Mutating a nanobody against a Gcp-like domain protein

A tyrosine on one of the target's helices stands out at this site, beside a stretch of strand and loop that mixes hydrophobic and charged side chains. The target is a Gcp-like domain-containing protein from Mycoplasmatota, and the binder is a nanobody of 124 residues. All structures and changes in binding described here are a computational model's predictions, not experimental observations.

Target sequence: MNLFYDTCLDDLVIILFDQHFNLIAFKKIDKLNKKVDVVPKLTKDILDENNLNINNIKSFYLNIGPGSFTGSRIAVTYLKTIAQILKTDIYTTTSYLLINKQTKNHIIYLKSSKYSCYEIILDQNKNVISTSLIQNKQIDEINYTDLIYNFSNYLDIFTKVDNLENLKVMYFHEPQIGDIK

Starting nanobody: QVQLQESGGGLVQAGDSLRLSCAASGRGFSIYYMGWFRQAPGKEREFVAGILFSDGKAHYADFVKGRFTISRDNVKNTVYLQMNSLKPEDTAVYYCAAEIRRRIGGIKYYQLYWGQGTQVTVSS

Predicted complex (target, then binder):
């Protein structure tokens, strides 16, 4: 059994798959501000409803950002703790790789604040060339319907974490207020 | 409680057509997404087709290749799978699946429900 987590953006998404990445169950909550207590609760609920416990999970798959600073840290902190104890494998992807997989666009606009977004530019190998904070553009959103029902197509954008000490949230530099002119 | 009831399965010959139906019943819910999965003996369950109930946007697995068409009826809370040009390889149990939205205390929750399945057998 495998679990996927995305806590980085506005929604909370947890997906349960079998060993072949066939969909078993998922839980999604729209526009949830306070995710910290909800992530462990939904994890327990999805496992209990399927007659599983956490030691039945072979691997975690997660989005590490960019996203909200607090939201991006919730899944990383929670799953890193479990994986240290149970020696569970962790695989990671990013918000921009998820969107690139769905749209094929190499310029990606992620929400940053009410009036600004991150512009992220990828090269042909999907490496980040540049990031910028810009005025609101039409932001790109993750199509979770496609992700939930076609998850095995996304396996190629996930990277195994070889050492849990190296598992870190992906986020961009915040503008320093002292540097604003 | 939400319950899913499949119907329309059966035994047919290669080249024939079948239409599967799945109706959702219960209280206090709306359908966000519905679709079909199938499982052949000794194989894993696989996605076949799905449809968004809001606008009718459909998604198909590659093996469908235009042979199957998914549609929905918002009034009856029902999804349909029209299966044309059936092949022996299409023999499987077909499961309805629904992504159900509930609003509890002002929060929207989405959860997956499964039907019990309907057998489709395609003889050569």
């Amino acid at each position: 059994m495998n679990l996927f987590y995305d806590t980085c953006l506005d929604d909370l998404v947890i997906i349960l798959f079998d060993q072949h990445f066939n969909l078993i169950a998922f839980k999604k909550i729209d526009k949830l501000n306070k995710k910290v207590d909800v992530v462990p609760k939904l994890t327990k609920d999805i496992l209990d409803e399927n007659n599983l416990n956490i030691n039945n999970i072979k691997s975690f798959y997660l989005n590490i950002g960019p996203g909200s600073f607090t939201g991006s840290r919730i899944a990383v902190t929670y799953l890193k703790t479990i994986a240290q104890i149970l020696k569970t494998d962790i695989y990671t992807t990013t918000s921009y790789l998820l969107i690139n997989k769905q749209t094929k666009n190499h310029i990606i606009y992620l929400k940053s604040s009410k009036y600004s977004c991150y512009e992220i530019i990828l090269d042909q190998n999907k490496n980040v060339i540049s990031t910028s904070l810009i005025q609101n553009k039409q932001i790109d959103e993750i199509n979770y319907t496609d992700l939930i029902y076609n998850f095995s197509n996304y396996l190629d954008i996930f990277t195994k974490v070889d050492n849990l000490e190296n598992l870190k949230v992906m986020y961009f530099h915040e503008p320093q207020i002292g540097d604003i002119k | 409680q939400v319950q899913l009831q499949e119907s329309g399965g059966g035994l047919v010959q290669a080249g024939d057509s079948l239409r599967l139906s799945c109706a959702a019943s219960g209280r206090g819910f709306s359908i966000y997404y519905m679709g079909w999965f199938r499982q052949a003996p000794g194989k894993e369950r696989e996605f076949v087709a799905g449809i968004l109930f809001s606008d009718g946007k459909a998604h198909y697995a590659d093996f469908v290749k235009g042979r199957f068409t998914i549609s929905r009826d918002n009034v009856k809370n029902t999804v349909y799978l029209q299966m044309n040009s059936l092949k022996p390889e299409d023999t499987a149990v077909y499961y309805c699946a629904a992504e159900i939205r509930r609003r509890i205390g002002g929060i929207k929750y989405y959860q997956l429900y499964w039907g019990q399945g309907t057998q489709v057998t395609v003889s050569s």

Residues are numbered sequentially along each chain, not by an antibody scheme. Each trial mutates the working design, meaning the best nanobody so far, and is compared with it.

1. What happens on changing tyrosine 33 to valine in CDR1? The variant is a far poorer predicted binder. Tyr33 rests against the target's Tyr149, and with valine the model cannot place the nanobody reliably. A short, branched side chain probably cannot reach as far as the ring does, though there are no dependable new contacts to confirm this. The starting nanobody remains the working design.

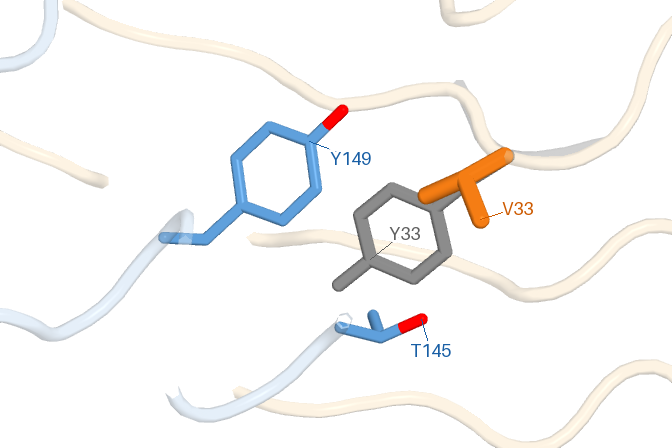
Tyrosine 33 to valine, overlaid on the earlier pose, with the old side chain in gray, the new one in orange and the target's Thr145 and Tyr149 in blue. These views use one predicted model apiece and draw its polar contacts as dashes; the description keeps to bonds found in a majority of the models.

2. What comes of mutating tyrosine 32 to asparagine in CDR1 and isoleucine 107 to histidine in CDR3? The pair greatly outperforms the working design in silico. Tyr32 only grazes the target's Thr145, and Asn32 has no lasting contact. Ile107 just brushes the target's Ile29, whereas His107 lies against Ile29 and Leu32 and hydrogen-bonds to the backbone of Asp30 and Lys31. The binder's Phe37 meanwhile leaves the target's Tyr149. Histidine's polar ring plausibly suits this spot, but the trial does not separate the mutations. Both are carried forward.

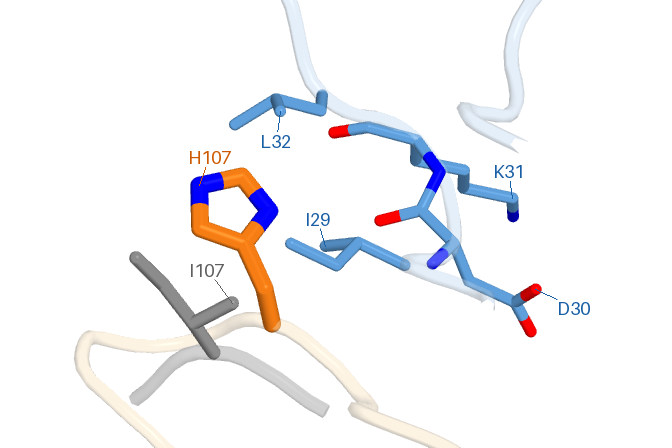
Isoleucine 107 to histidine, with the target's Ile29, Asp30, Lys31 and Leu32.

3. How does tyrosine 110 to proline fare in CDR3? By the model, this nanobody is far less likely to bind. Tyr110 makes a backbone-to-backbone hydrogen bond with the target's Lys28, packs against Lys28 and Asp30, and hydrogen-bonds to Asp30. The variant has no trustworthy pose. Proline lacks an amide hydrogen and constrains the chain, so it probably disrupts pairing with the target strand. Tyr110 stays.

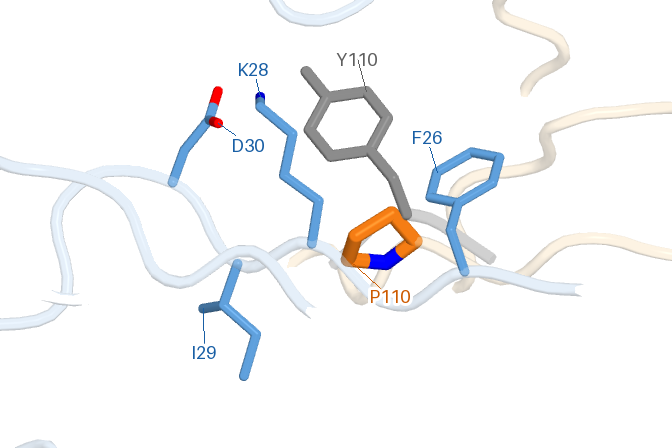
Tyrosine 110 to proline, overlaid on the earlier pose beside the target's Phe26, Lys28, Ile29 and Asp30.

4. What does glutamine 111 to aspartate do in CDR3? It gives a better predicted binder. Gln111 hydrogen-bonds to the target's Lys27 and Glu49, while Asp111 forms a salt bridge with Lys27. Pairing opposite charges appears to be worth more here than the neutral amide's bonds. The binder also gains packing elsewhere, with Tyr33 on the target's Thr145 and Tyr110 on the target's Phe26. Asp111 joins the working design.

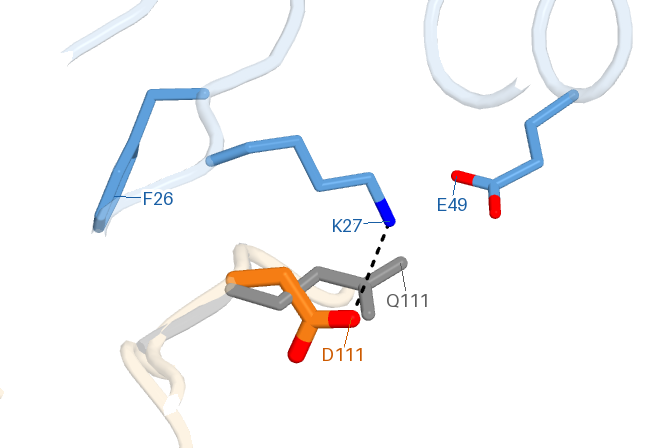
Glutamine 111 to aspartate, with the target's Phe26, Lys27 and Glu49.

5. What about tyrosine 33 to phenylalanine together with tyrosine 110 to arginine? In silico, the combination underperforms by a wide margin. Phe33 loses steady contact with the target's Thr145 and Tyr149. Arg110 keeps the backbone bond and packing with the target's Lys28, but brings a positive charge close to it and gives up Phe26 and Asp30. The missing hydroxyl at 33, the repulsion at 110 or both could be responsible, and neither mutation is kept.

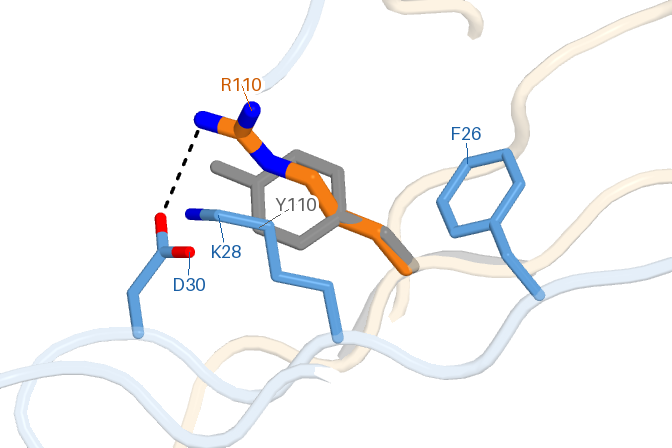
Tyrosine 110 to arginine, with the target's Phe26, Lys28 and Asp30.

6. How does the design respond to changing histidine 107 to glycine? It becomes less likely to bind, by the model. His107 packs against the target's Ile29 and Leu32 and bonds to the backbone of Lys31, and glycine holds none of these contacts. The binder's Tyr110 also slips off the target's Phe26. This single mutation suggests that the histidine side chain contributes, although glycine's flexibility may matter too. His107 is retained.

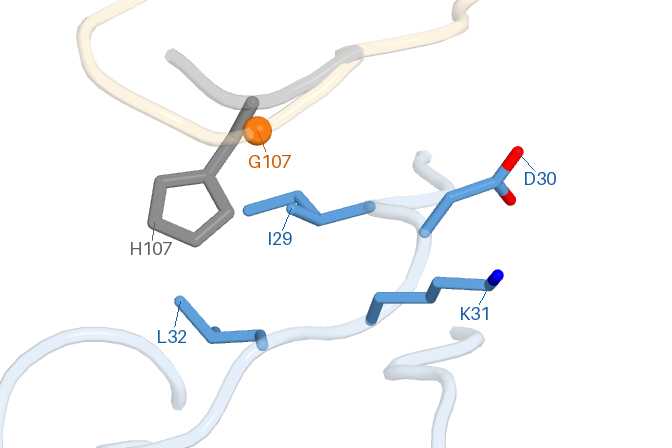
Histidine 107 to glycine, with the target's Ile29, Asp30, Lys31 and Leu32.

7. What follows from mutating glutamate 99 to aspartate in CDR3? A much poorer predicted binder results. Both residues lie against the target's Phe26, but only glutamate hydrogen-bonds to its Tyr149. The charge is unchanged and the side chain is one methylene shorter, so the likely problem is reach. The working design keeps Glu99.

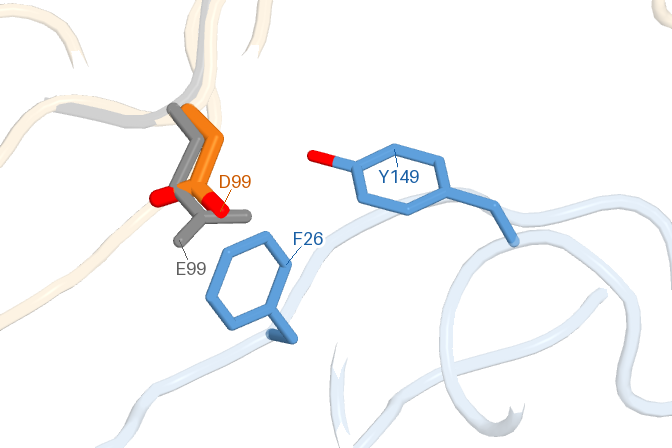
Glutamate 99 to aspartate, with the target's Phe26 and Tyr149.

8. Where does aspartate 111 to tyrosine lead? The variant underperforms in silico. Tyr111 rests on the target's Lys27 but cannot form aspartate's salt bridge. Next door, the binder's Tyr110 loses its packing against the target's Phe26 and Asp30, along with its hydrogen bond to Asp30. A small acid seems to suit this lysine better than a bulky ring does, and Asp111 stays.

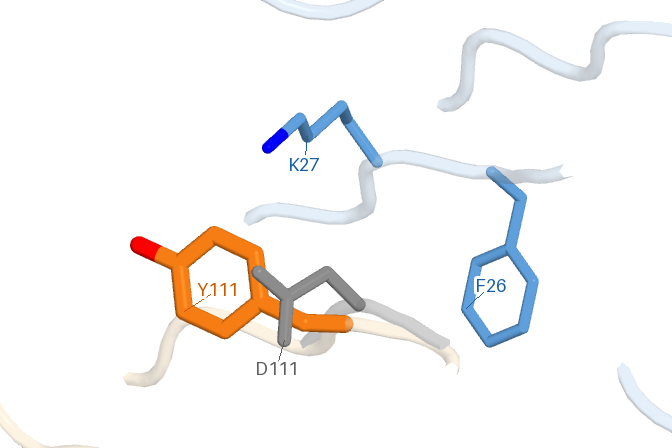
Aspartate 111 to tyrosine, with the target's Phe26 and Lys27.

9. What is the effect of tyrosine 110 to histidine? The model rates this nanobody as more likely to bind. His110 preserves the backbone bond to the target's Lys28, the packing against Lys28 and Asp30, and the hydrogen bond to Asp30. Contact with the target's Phe26 disappears, as does the bond from the binder's His107 to the target's Lys31 backbone. A smaller polar ring may sit more comfortably here, but the contacts do not explain the gain. His110 is carried forward.

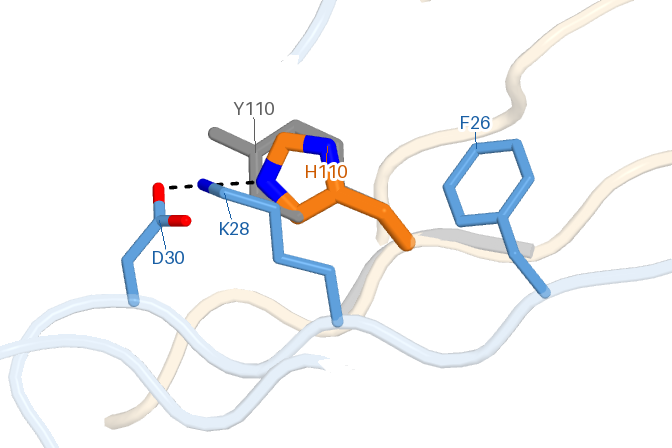
Tyrosine 110 to histidine, with the target's Phe26, Lys28 and Asp30.

10. How does lysine 108 to asparagine turn out in CDR3? The two designs are about level in silico. Either residue packs against the target's Asp30 and pairs with it backbone to backbone. This position seems to work mainly through its main chain, with little owed to lysine's charge despite the nearby acid. The working design keeps Lys108.

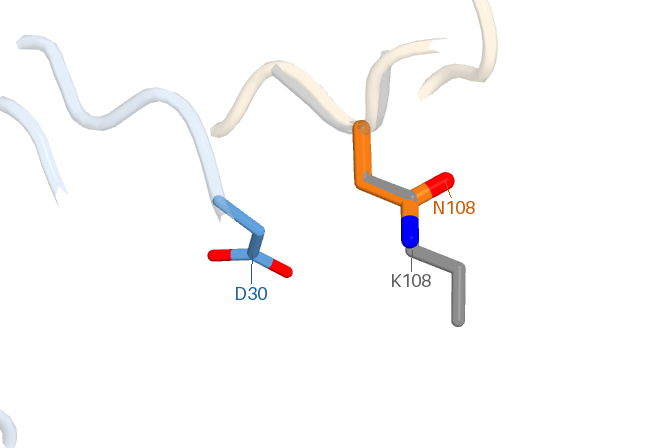
Lysine 108 to asparagine, with the target's Asp30.

11. What happens when glutamate 99 to aspartate is combined with tyrosine 109 to valine in CDR3? The result is far less likely to bind, by the model. Asp99 again touches the target's Phe26 without bonding to Tyr149. Val109 maintains tyrosine's contact with the target's Ile29, while the binder's His110 stops packing against the target's Asp30. Trial 7 suggests that Asp99 could account for the loss, leaving valine's own effect unknown. Both mutations are dropped.

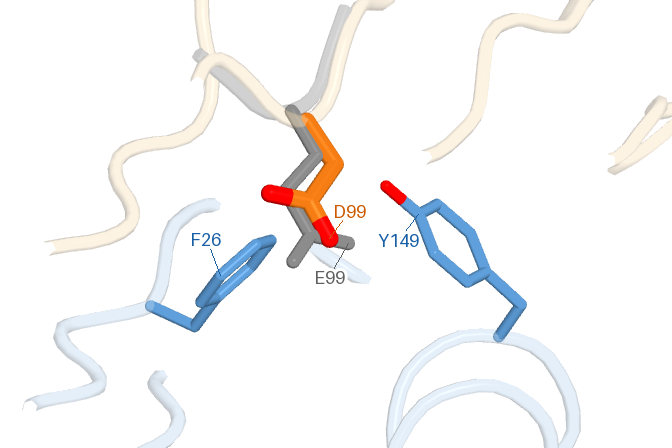
Glutamate 99 to aspartate in the double mutant, with the target's Phe26 and Tyr149.

12. What does tyrosine 33 to arginine bring? It makes a poorer predicted binder. Arg33 still lies along the target's Tyr149 but no longer packs against Thr145. The binder's Glu44 is also no longer close to the like-charged Asp18 of the target, yet any relief there appears insufficient. Arginine's long chain and flat tip may replace the ring only in part, and Tyr33 remains.

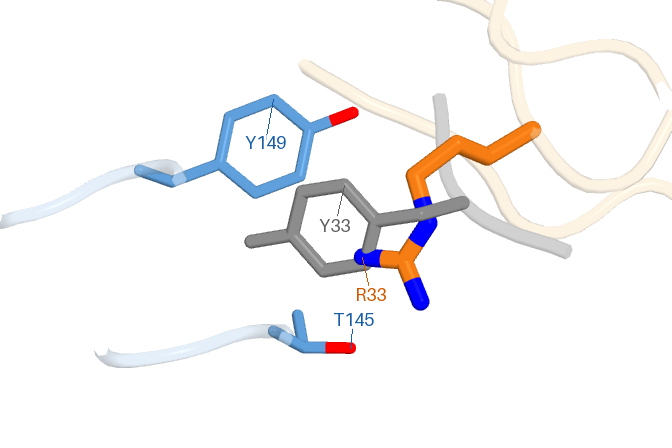
Tyrosine 33 to arginine, with the target's Thr145 and Tyr149.

13. How do tyrosine 33 to asparagine and, in CDR3, leucine 112 to phenylalanine fare together? They underperform heavily in silico. Asn33 leaves the target's Thr145 and scarcely reaches Tyr149. Phe112 keeps leucine's contacts with the target's Leu23, Ala25 and Phe26 and adds Tyr149. Losing the ring at 33 is a plausible cause, given the single mutations there, but phenylalanine cannot be judged separately. Neither is adopted.

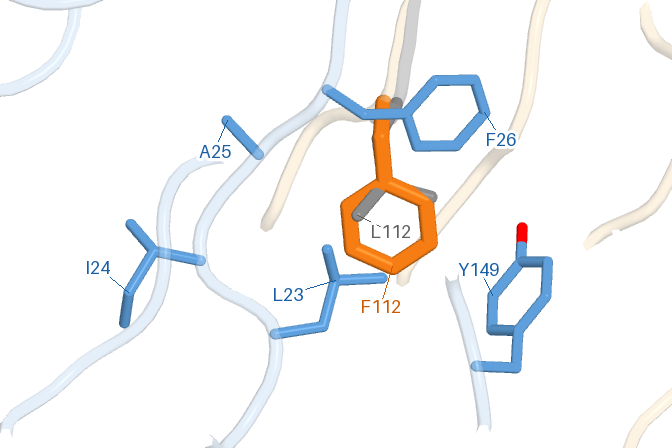
Leucine 112 to phenylalanine, with the target's Leu23, Ile24, Ala25, Phe26 and Tyr149.

14. What comes of histidine 107 to proline along with histidine 110 to tyrosine? This pair yields a far poorer predicted binder. Pro107 holds on to the target's Ile29 but loses Leu32. Tyr110 makes the same contacts as histidine with the target's Lys28 and Asp30, and the binder's Tyr109 gains packing and a hydrogen bond with the target's Lys27. Reversing trial 9 probably costs something, and proline may add to that through lost packing or a constrained loop. Both histidines stay.

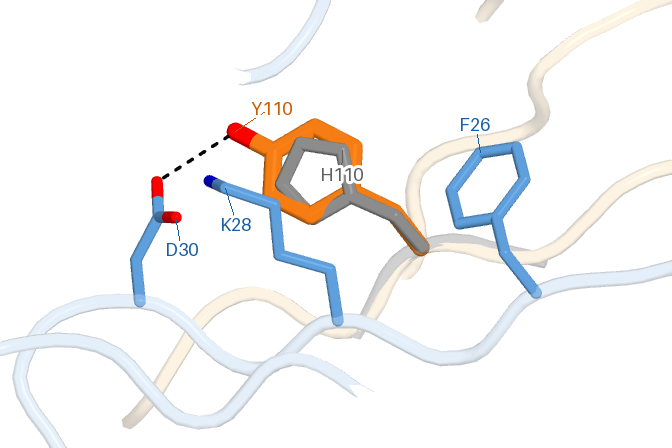
Histidine 110 to tyrosine, with the target's Phe26, Lys28 and Asp30.

15. What about tyrosine 33 to glutamine with tyrosine 109 to phenylalanine? Binding becomes much less likely, by the model. Gln33 only skims the target's Thr145 and Tyr149. Phe109 keeps the target's Ile29 and spreads onto Lys27 and Leu42. Elsewhere in the binder, Glu44 loses a hydrogen bond to the target's His20, and Leu112 comes off the target's Ala25. Looser packing at 33 may outweigh the broader contact at 109, though the effects are not isolated. The working design is unchanged.

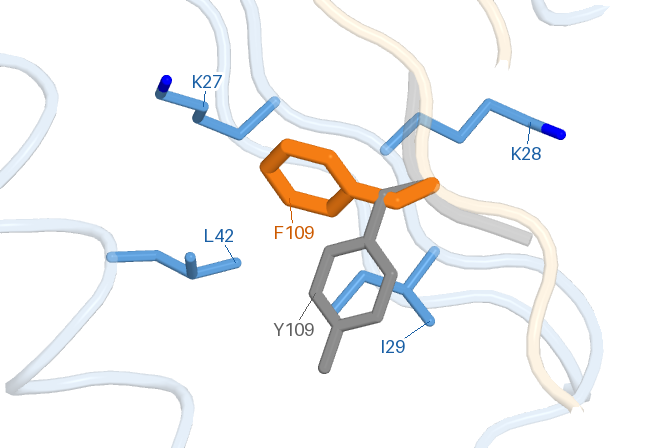
Tyrosine 109 to phenylalanine, with the target's Lys27, Lys28, Ile29 and Leu42.

16. What results from tyrosine 33 to histidine plus leucine 112 to glutamine? The variant greatly underperforms in silico. His33 still packs against the target's Thr145 and Tyr149. Gln112 keeps the target's Leu23 and Phe26, loses Ala25 and hydrogen-bonds to Tyr149, while the binder's Glu99 loses its own bond to that tyrosine. In the framework, Phe37 regains the target's Tyr149, and Arg45 adds a backbone hydrogen bond to the target's Asn22. A polar amide on a hydrophobic patch, perhaps displacing Glu99, could explain the loss, but His33 may share the blame. Neither mutation is kept.

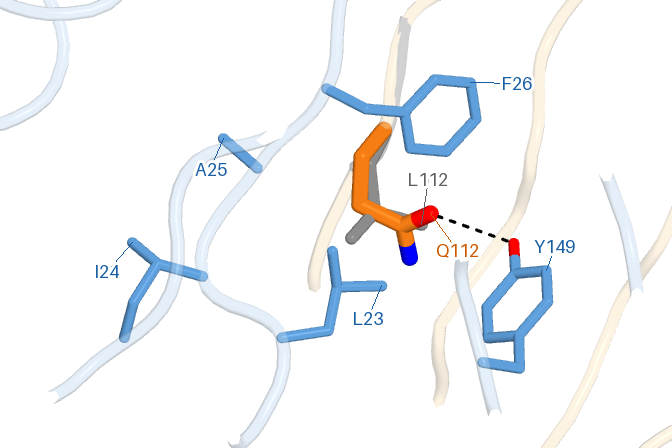
Leucine 112 to glutamine, with the target's Leu23, Ile24, Ala25, Phe26 and Tyr149.

The best design overall is the one from trial 9, carrying tyrosine 32 to asparagine, isoleucine 107 to histidine, tyrosine 110 to histidine and glutamine 111 to aspartate. It is a far better predicted binder than the starting nanobody, and its interface is modelled with confidence.

Final nanobody: QVQLQESGGGLVQAGDSLRLSCAASGRGFSINYMGWFRQAPGKEREFVAGILFSDGKAHYADFVKGRFTISRDNVKNTVYLQMNSLKPEDTAVYYCAAEIRRRIGGHKYHDLYWGQGTQVTVSS

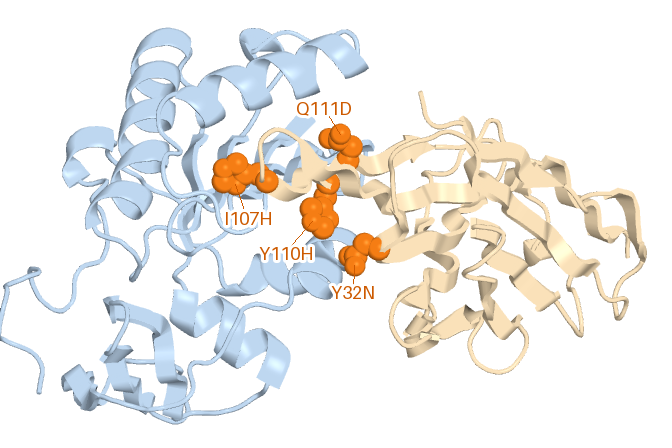
The whole final complex, with the target in pale blue, the binder in pale orange and the side chains that differ from the start as orange spheres.

What, then, does this target want from a binder? The predictions favor a CDR3 that runs along the target strand, pairing the backbones of binder positions 108 and 110 with the target's Asp30 and Lys28. Lysine and asparagine serve about equally at 108, while histidine does best of the residues tried at 110. They also favor histidine at 107 against the target's Ile29 and Leu32, and a small acid at 111 facing its Lys27. In the best design, hydrophobic Leu112 covers the target's Leu23, Ala25 and Phe26, and Tyr109 covers its Ile29, though neither position is mutated alone. The framework's Glu44 and Trp114, both untested, hydrogen-bond to the target's His20 and Ile24 backbone, respectively.

Around the target's Tyr149, the predictions favor tyrosine at binder position 33 for packing and glutamate at 99, long enough to make a hydrogen bond. They argue against valine or arginine at 33, a shorter acid at 99, glycine at 107, proline at 110 and tyrosine at 111. Other replacements at 33, proline at 107, arginine at 110, and phenylalanine or glutamine at 112 also call for caution, although the evidence against them comes only from paired mutations.